Reading an antibody interface on a Pseudomonas phage tail protein

The starting design is an antibody Fv, a pair of heavy-chain and light-chain variable domains, modelled against a phage tail protein from Pseudomonas sp. PA15(2017). Every structure here is computed, and each reported effect comes from a prediction of the interface, not a measurement.

Target sequence: MISIKLSPFRGDQPAPSVSTNGFALTINGEVFDFSPLQDGQALPATAVNSEWFTDEITRAGDTLFVTLRLPYGLNPSDAVAFPDPIRVTKAGTVKLPLDAGPDLAELPWPVDGEEAP

Starting design: VH: EVQLQESGPSLVKPSQTLSLTCSVTGDSVTSGAWSWIRKFPGNKLEYMGYIFLLDLTSYHPSLKSRISITRDTSKNQHYLQLSSVTTEDTATYYCANNFPDYWGEGTLVTVSA VL: DIVLTQSPATLSVTPGDSVSLSCRASQSSSNSLHWYQQKSHESPRLLIKYTTTLESGIPSRFSGSGSGTDFTLSINSVETEDFGMYFCQQWSSSLMTFGGGTKLEIK

Co-folded model of the target and the binder:
Amino acid sequence: MISIKLSPFRGDQPAPSVSTNGFALTINGEVFDFSPLQDGQALPATAVNSEWFTDEITRAGDTLFVTLRLPYGLNPSDAVAFPDPIRVTKAGTVKLPLDAGPDLAELPWPVDGEEAP
Amino acid sequence: EVQLQESGPSLVKPSQTLSLTCSVTGDSVTSGAWSWIRKFPGNKLEYMGYIFLLDLTSYHPSLKSRISITRDTSKNQHYLQLSSVTTEDTATYYCANNFPDYWGEGTLVTVSA
Amino acid sequence: DIVLTQSPATLSVTPGDSVSLSCRASQSSSNSLHWYQQKSHESPRLLIKYTTTLESGIPSRFSGSGSGTDFTLSINSVETEDFGMYFCQQWSSSLMTFGGGTKLEIK
Repeated sequence: MISIKLSPFRGDQPAPSVSTNGFALTINGEVFDFSPLQDGQALPATAVNSEWFTDEITRAGDTLFVTLRLPYGLNPSDAVAFPDPIRVTKAGTVKLPLDAGPDLAELPWPVDGEEAP
Repeated sequence: EVQLQESGPSLVKPSQTLSLTCSVTGDSVTSGAWSWIRKFPGNKLEYMGYIFLLDLTSYHPSLKSRISITRDTSKNQHYLQLSSVTTEDTATYYCANNFPDYWGEGTLVTVSA
Repeated sequence: DIVLTQSPATLSVTPGDSVSLSCRASQSSSNSLHWYQQKSHESPRLLIKYTTTLESGIPSRFSGSGSGTDFTLSINSVETEDFGMYFCQQWSSSLMTFGGGTKLEIK
């Protein structure tokens, strides 16, 4: 299991794509495999060649604990400003809290029944 | 692509220390984990141990009193030392990266009087 | 220690056959299981990571499945280049272990 704590920071960059498999995290297509980190061991974030990791990476039992930076823009929602930890028990994409940019499918369209793109 | 090549003696006498070198190209030994695995006669594989970030090491419990895995970043190499060998240590020794993603070609080490 | 038991020890097949190789773990504390191929006079090669993830460059006829204590490597339509030894591997919090292997040979 991976426990992901999110650390919000003010930035204009998009939130990262995150997926997991075992004790490996893939962030924006780059793989960080922490399988070598044993129960009771820790690494400082500076030992990892990625600015997405902040705080210590620790292993306790079968759980890996990481903290990832989460960018927010002006007027973030509560989900982005005060994110809950994410518990990951299966391989696959990790859904991060996001403030939506313009969603073209949800843009208002004309009242006269014309469809917007 | 990562390439790994083992080097060292092919014959070692009982009670001596087996010393092997793994030369790495295509990646730096300063990143990730660097490991040793051996294959005994009869096709049995044993994961001997590894060295990870900040020189964190992990060794097979049965080898812990006589194994050492180290690295030299200036030569881009990592090393196996296995002390007090017996004929039961006769095996093909592989170096590898991670758990493992890439394996070296392997080197047969025979322990014989 | 987690013991991995591979069966059968030897599997004799004709090219074109589809086969399944079994790996059973003695306990379910393993987070994931990996599969390796070793052909005669070659180094082992990683096929499958984390039970199901096909390694880059490995043919799609290989697939992995399973959970808990029971894991399977499947080969759809065996080719002549596929004959050799197959090993499963698991890791635990302090120890990595290999299965005893399955020899895939031509009938």

Residues are numbered sequentially along each chain, not by an antibody scheme. The Fv sits over a target loop running from Phe34 to Gln38. Heavy-chain Ala33, Tyr50 and Phe52 gather around target Pro36, and that tyrosine hydrogen-bonds to the proline's backbone and to Gln38. In CDR-H2, Phe52, Leu53 and Leu54 meet target Leu43 on a nearby strand, with Leu54 reaching on to Pro44 and the helical Ala47. Heavy-chain Phe99 and light-chain Trp91 rest against target Ser35, while CDR-L2 touches Asn21, Gly22, Asp33 and Ser35.

Each step edits the parent, meaning the best design so far, and is compared with it.

1. Q: The light chain takes histidine in place of Lys49 and serine in place of Tyr50. The framework lysine has no steady target contact, while the CDR-L2 tyrosine lies against target Asn21 and Gly22 and hydrogen-bonds to Asp33 and Ser35. What is your call: keep, cut, or indifferent? A: Cut; predicted binding worsens greatly. The variant has no reliable pose. Serine keeps a hydroxyl but lacks the ring's reach and surface, a plausible cause, though the two edits cannot be separated.

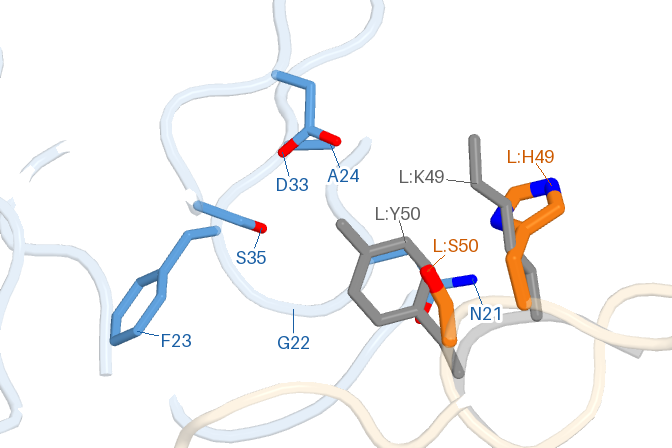
Serine in place of light-chain Tyr50 and histidine in place of Lys49 near target Asn21, Gly22, Asp33 and Ser35, with old side chains gray, new ones orange and target residues blue. Each close-up shows one of several predicted models, with close polar atoms joined by dashes; a bond that most other predictions lack is treated as absent in the text.

2. Q: Leucine goes in place of light-chain Trp91, a CDR-L3 residue resting against target Ser35. In your view, is that a gain or a loss? A: Seemingly a large loss in predicted binding. The model cannot place this variant with confidence. Leucine is hydrophobic too, so the broad, flat indole may be what counts here, either against the target or as support for neighboring binder loops.

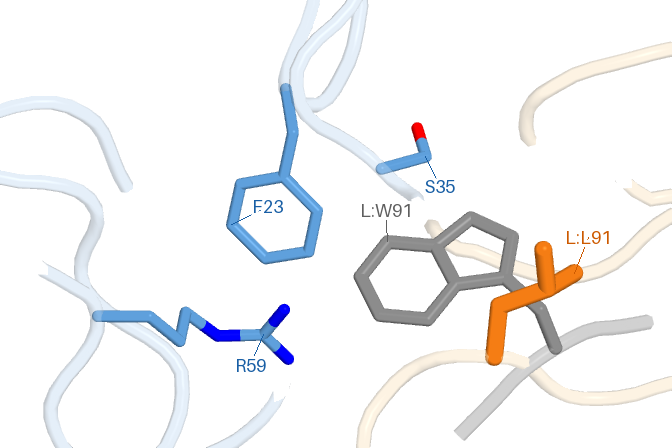
Leucine in place of light-chain Trp91, with target Phe23, Ser35 and Arg59.

3. Q: This step puts asparagine in place of heavy-chain Ser58, which hydrogen-bonds to target Gln38, and serine in place of light-chain Thr52, which has no steady contact. What would you expect? A: Expect stronger binding, probably, and both edits carry forward. Asn58 lies against Gln38 and hydrogen-bonds to target Gln41, while light-chain Ser52 stays clear of the target. The longer amide plausibly lets one residue engage both glutamines, although neither edit is tested alone.

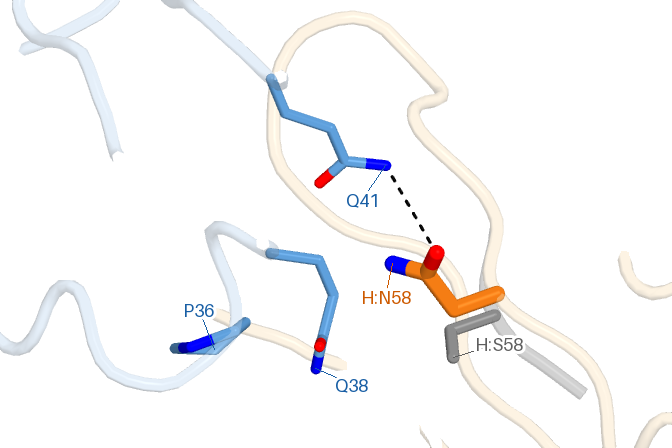
Asparagine in place of heavy-chain Ser58, with target Pro36, Gln38 and Gln41.

4. Q: Tyrosine goes in place of heavy-chain Leu53, which nestles against target Leu43 from CDR-H2. Would this variant bind better or worse than the parent? A: Far worse, by prediction. No dependable pose emerges. Two leucines make a compact nonpolar contact, and a longer, rigid ring tipped with a hydroxyl may not fit the same space.

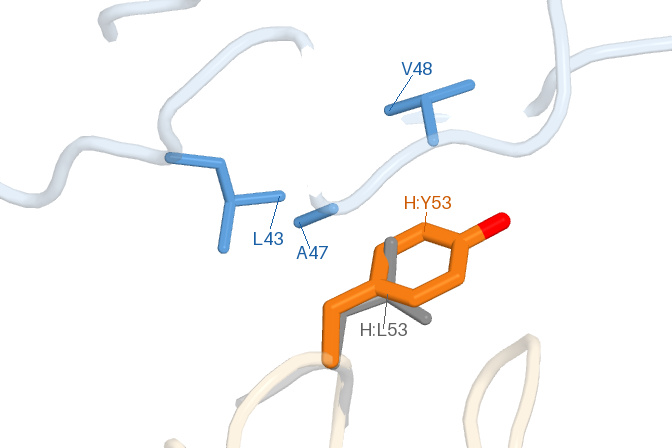
Tyrosine in place of heavy-chain Leu53, with target Leu43, Ala47 and Val48.

5. Q: Arginine goes in place of light-chain Ser30, a CDR-L1 residue that only grazes target Phe23. Keep, cut, or indifferent? A: Cut; predicted binding worsens. Arg30 reaches target Asp62 and forms a salt bridge, so the contacts do not explain the loss. An exposed ion pair may fail to repay the cost of shedding water and restraining a flexible side chain.

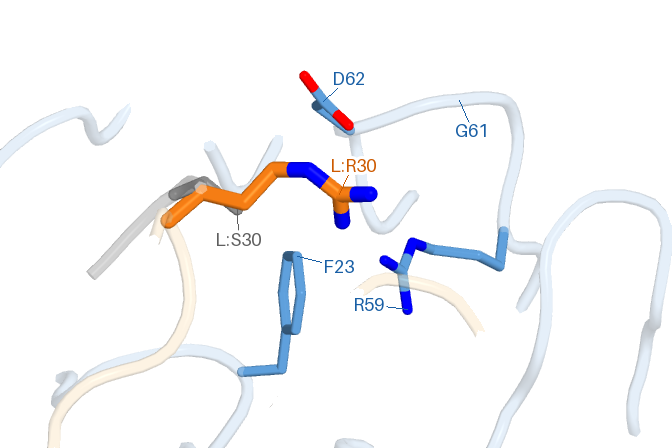
Arginine in place of light-chain Ser30, with target Phe23, Arg59, Gly61 and Asp62.

6. Q: Isoleucine goes in place of heavy-chain Leu56, which in the parent leans on target Leu43 from CDR-H2. Would you call this a gain or a loss? A: Seemingly neither; the prediction is a wash, and the leucine stays. Ile56 meets the same Leu43. The two side chains share size and hydrophobicity, and this position appears to tolerate the shifted branch.

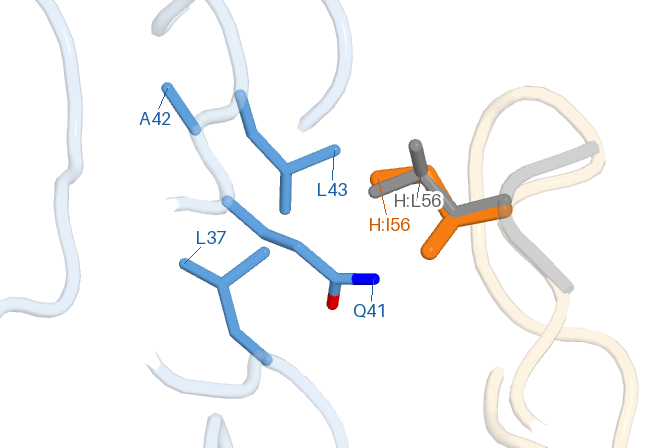
Isoleucine in place of heavy-chain Leu56, with target Leu37, Gln41, Ala42 and Leu43.

7. Q: Phenylalanine goes in place of heavy-chain Asn98, a CDR-H3 residue with no steady target contact. What would you expect from this edit? A: Expect stronger binding, probably, and the variant becomes the parent. Phe98 settles against target Ser35 and Pro36. The pose shifts, and light-chain Tyr50 loses its contacts with Asn21 and Gly22 and its hydrogen bond to Asp33. Aromatic rings pair well with proline, and the added cover over this loop seems to outweigh what the light chain gives up.

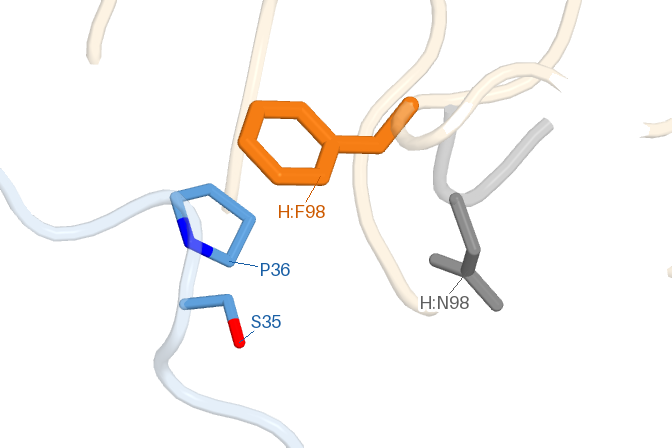
Phenylalanine in place of heavy-chain Asn98, with target Ser35 and Pro36.

8. Q: This step puts isoleucine in place of heavy-chain Phe98, which covers target Ser35 and Pro36, and asparagine in place of light-chain Ser92, a CDR-L3 residue with no steady contact. Better or worse than the parent? A: Predicted binding is far worse. The model finds no convincing placement. Losing the flat ring over the proline is the likelier cause, since branched isoleucine offers a different surface, but this pair alone cannot establish that.

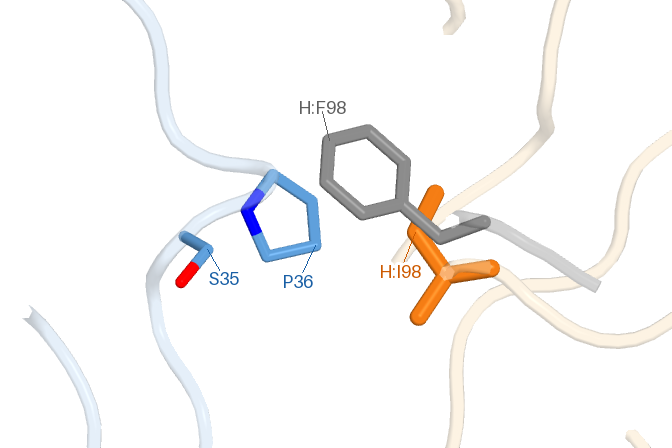
Isoleucine in place of heavy-chain Phe98, with target Ser35 and Pro36.

9. Q: CDR-L3 takes asparagine in place of light-chain Ser92, which lacks a steady contact, and glutamate in place of Leu95, which just brushes target Gln38. Your call: keep, cut, or indifferent? A: Indifferent; predicted binding is flat, so the parent stands. Neither new residue engages the target steadily, which probably explains the small effect. Because Asn92 is tolerated in this pairing, suspicion for step 8 falls more firmly on heavy-chain Ile98.

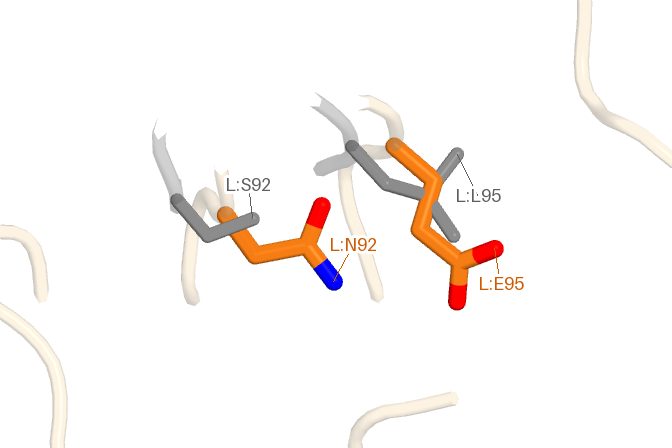
Asparagine in place of light-chain Ser92 and glutamate in place of Leu95, with no target residue near enough to draw.

10. Q: Lysine goes in place of light-chain Ser93, which makes glancing contact with target Gln38, Arg59 and Asp62 from CDR-L3. Is it a gain or a loss? A: Seemingly neither; predicted binding hardly moves, and serine stays. Lys93 holds no steady contact. Although an acidic target residue is nearby, the lysine probably remains in solvent.

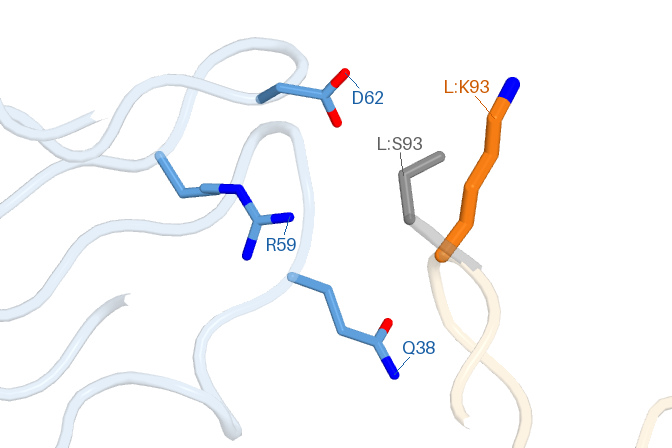
Lysine in place of light-chain Ser93, with target Gln38, Arg59 and Asp62.

11. Q: Tyrosine in place of heavy-chain Leu53 returns, now on the parent carrying Phe98. The leucine still meets target Leu43. What would you expect in this shifted pose? A: Expect much weaker binding, likely. Again the model settles on no trustworthy arrangement. The shift in step 7 does not appear to have made this site any more welcoming to tyrosine.

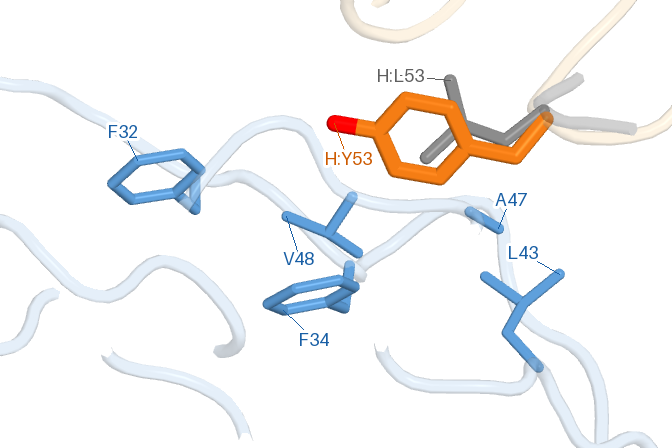
Tyrosine in place of heavy-chain Leu53, with target Phe32, Phe34, Leu43, Ala47 and Val48.

12. Q: Phenylalanine goes in place of heavy-chain Leu54, which in the parent touches target Pro44 and Ala47. Would the variant bind better or worse? A: Better, by prediction, and the edit carries forward. Phe54 keeps the same two partners. Proline and alanine offer a low, nonpolar surface that a flat ring may cover more fully than leucine does. Adjacent CDR-H2 positions can thus respond quite differently to aromatic side chains.

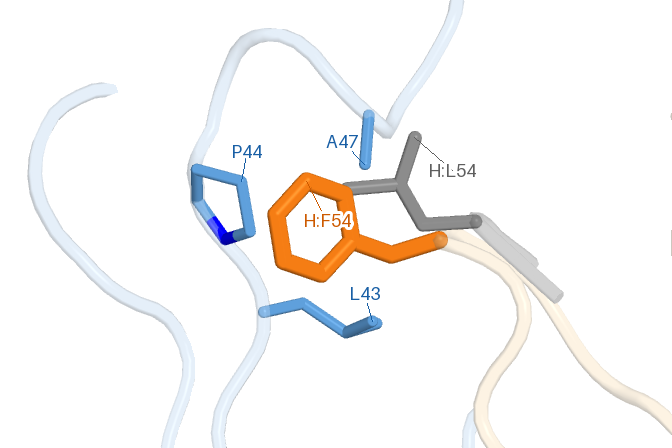
Phenylalanine in place of heavy-chain Leu54, with target Leu43, Pro44 and Ala47.

13. Q: The new parent receives lysine in place of light-chain Ser93, which now only skims target Gln38. Keep, cut, or indifferent? A: Indifferent; predicted binding is flat, and the parent is unchanged. Lys93 again finds no lasting partner, consistent with a position on the rim of the interface.

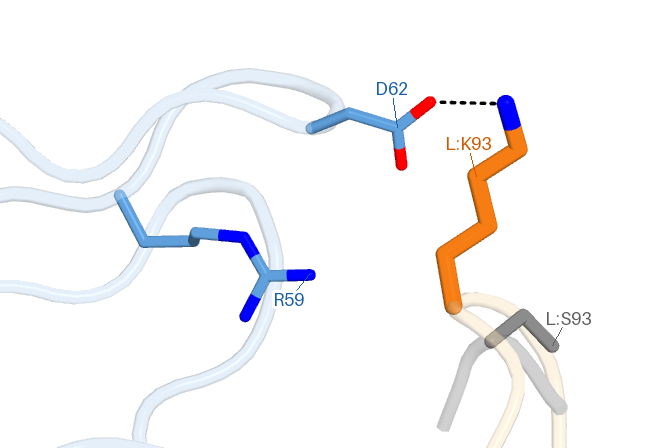
Lysine in place of light-chain Ser93, with target Arg59 and Asp62.

14. Q: With Phe54 now next door, tyrosine goes in place of heavy-chain Leu53, still a partner of target Leu43. Do you see a gain or a loss? A: Seemingly a large predicted loss. The Fv adopts a different pose, in which Tyr53 lies against target Asp33. That contact comes with abandoning the parent's arrangement, which again suggests that tyrosine fits poorly beside Leu43.

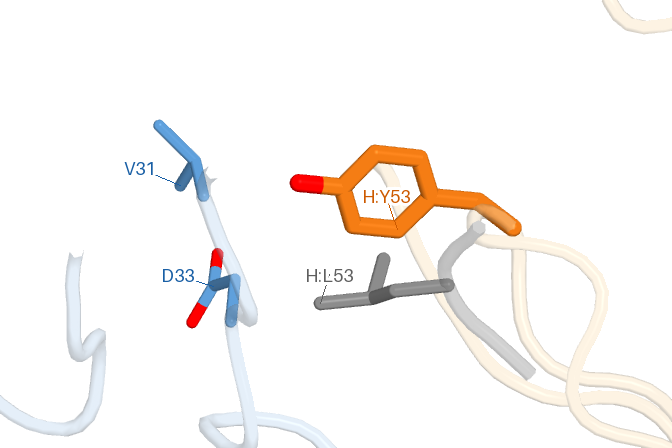
Tyrosine in place of heavy-chain Leu53, with target Val31 and Asp33 and the old binder laid onto the new pose.

15. Q: Two edits combine: tyrosine in place of heavy-chain Leu53, which touches target Leu43, and lysine in place of light-chain Ser93, which grazes Gln38. What would you expect of them together? A: Expect much weaker binding, likely. No credible pose results. On this same parent the lysine alone is neutral and the tyrosine alone is very costly in the predictions, so the tyrosine probably accounts for the loss.

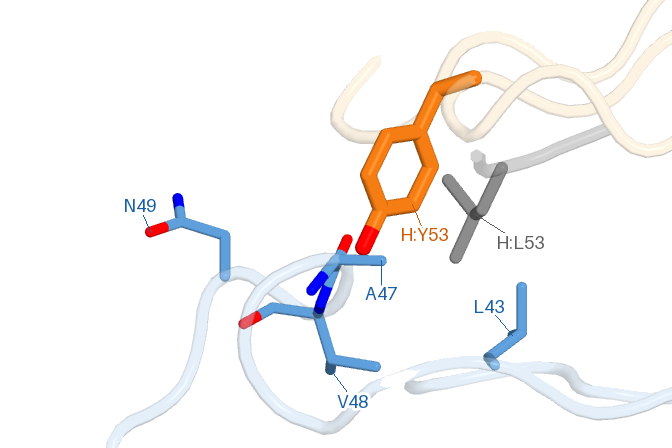
Tyrosine in place of heavy-chain Leu53, with target Leu43, Ala47, Val48 and Asn49 and the variant laid onto the earlier design's pose.

16. Q: Tryptophan goes in place of heavy-chain Phe52, whose ring meets target Phe34, Pro36, Leu37 and Leu43. Better or worse than the parent? A: Far worse, by prediction, so phenylalanine stays. Trp52 touches the same residues, but heavy-chain Leu56 loses its contact with Leu43. The larger indole may crowd this hydrophobic patch and push its neighbor away, though the contacts alone hardly explain so large a drop.

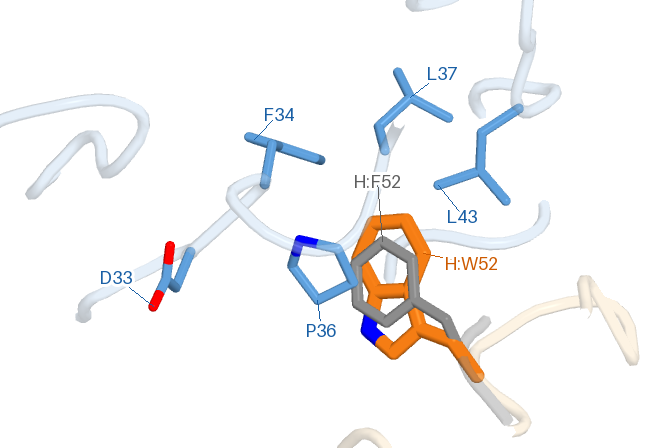
Tryptophan in place of heavy-chain Phe52, with target Asp33, Phe34, Pro36, Leu37 and Leu43.

The overall best is the design from step 12, carrying heavy-chain Phe54, Asn58 and Phe98 and light-chain Ser52. Its modelled interface is confident, and it is predicted to bind far better than the starting design.

Final design: VH: EVQLQESGPSLVKPSQTLSLTCSVTGDSVTSGAWSWIRKFPGNKLEYMGYIFLFDLTNYHPSLKSRISITRDTSKNQHYLQLSSVTTEDTATYYCANFFPDYWGEGTLVTVSA VL: DIVLTQSPATLSVTPGDSVSLSCRASQSSSNSLHWYQQKSHESPRLLIKYTSTLESGIPSRFSGSGSGTDFTLSINSVETEDFGMYFCQQWSSSLMTFGGGTKLEIK

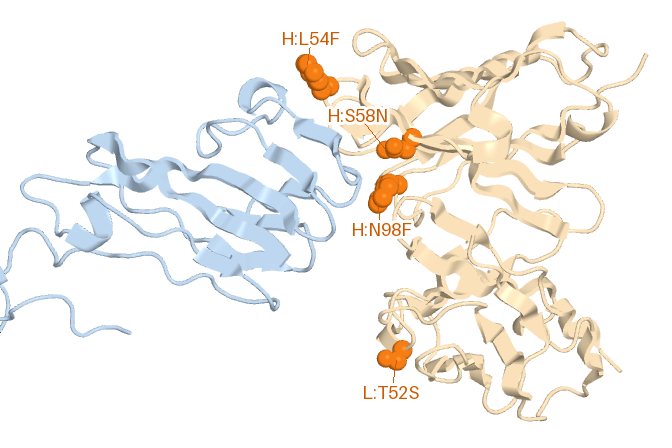
The whole final complex, with the target pale blue, the binder pale orange and side chains that differ from the start as orange spheres.

The predictions favor a heavy-chain grip centered on target Pro36 and Leu43. Around the proline they favor small Ala33, Tyr50 with its hydrogen bonds to the Pro36 backbone and Gln38, and phenylalanine at positions 52 and 98. Against Leu43 they favor compact aliphatic side chains: leucine at heavy-chain 53, and leucine or isoleucine at 56. Target Pro44 and Ala47 suit a phenylalanine at heavy-chain 54, while Gln38 and Gln41 appear to suit an amide at 58, an edit tested only in a pair.

The predictions argue against tyrosine at heavy-chain 53, tryptophan at 52 and probably isoleucine at 98. In the light chain, added charge brings no predicted benefit at 93 or 95 and a loss at 30. Light-chain Trp91 and the Lys49 and Tyr50 pair are best left alone: they make no steady target contact in the final model, but replacing them in the starting design sharply weakens predicted binding.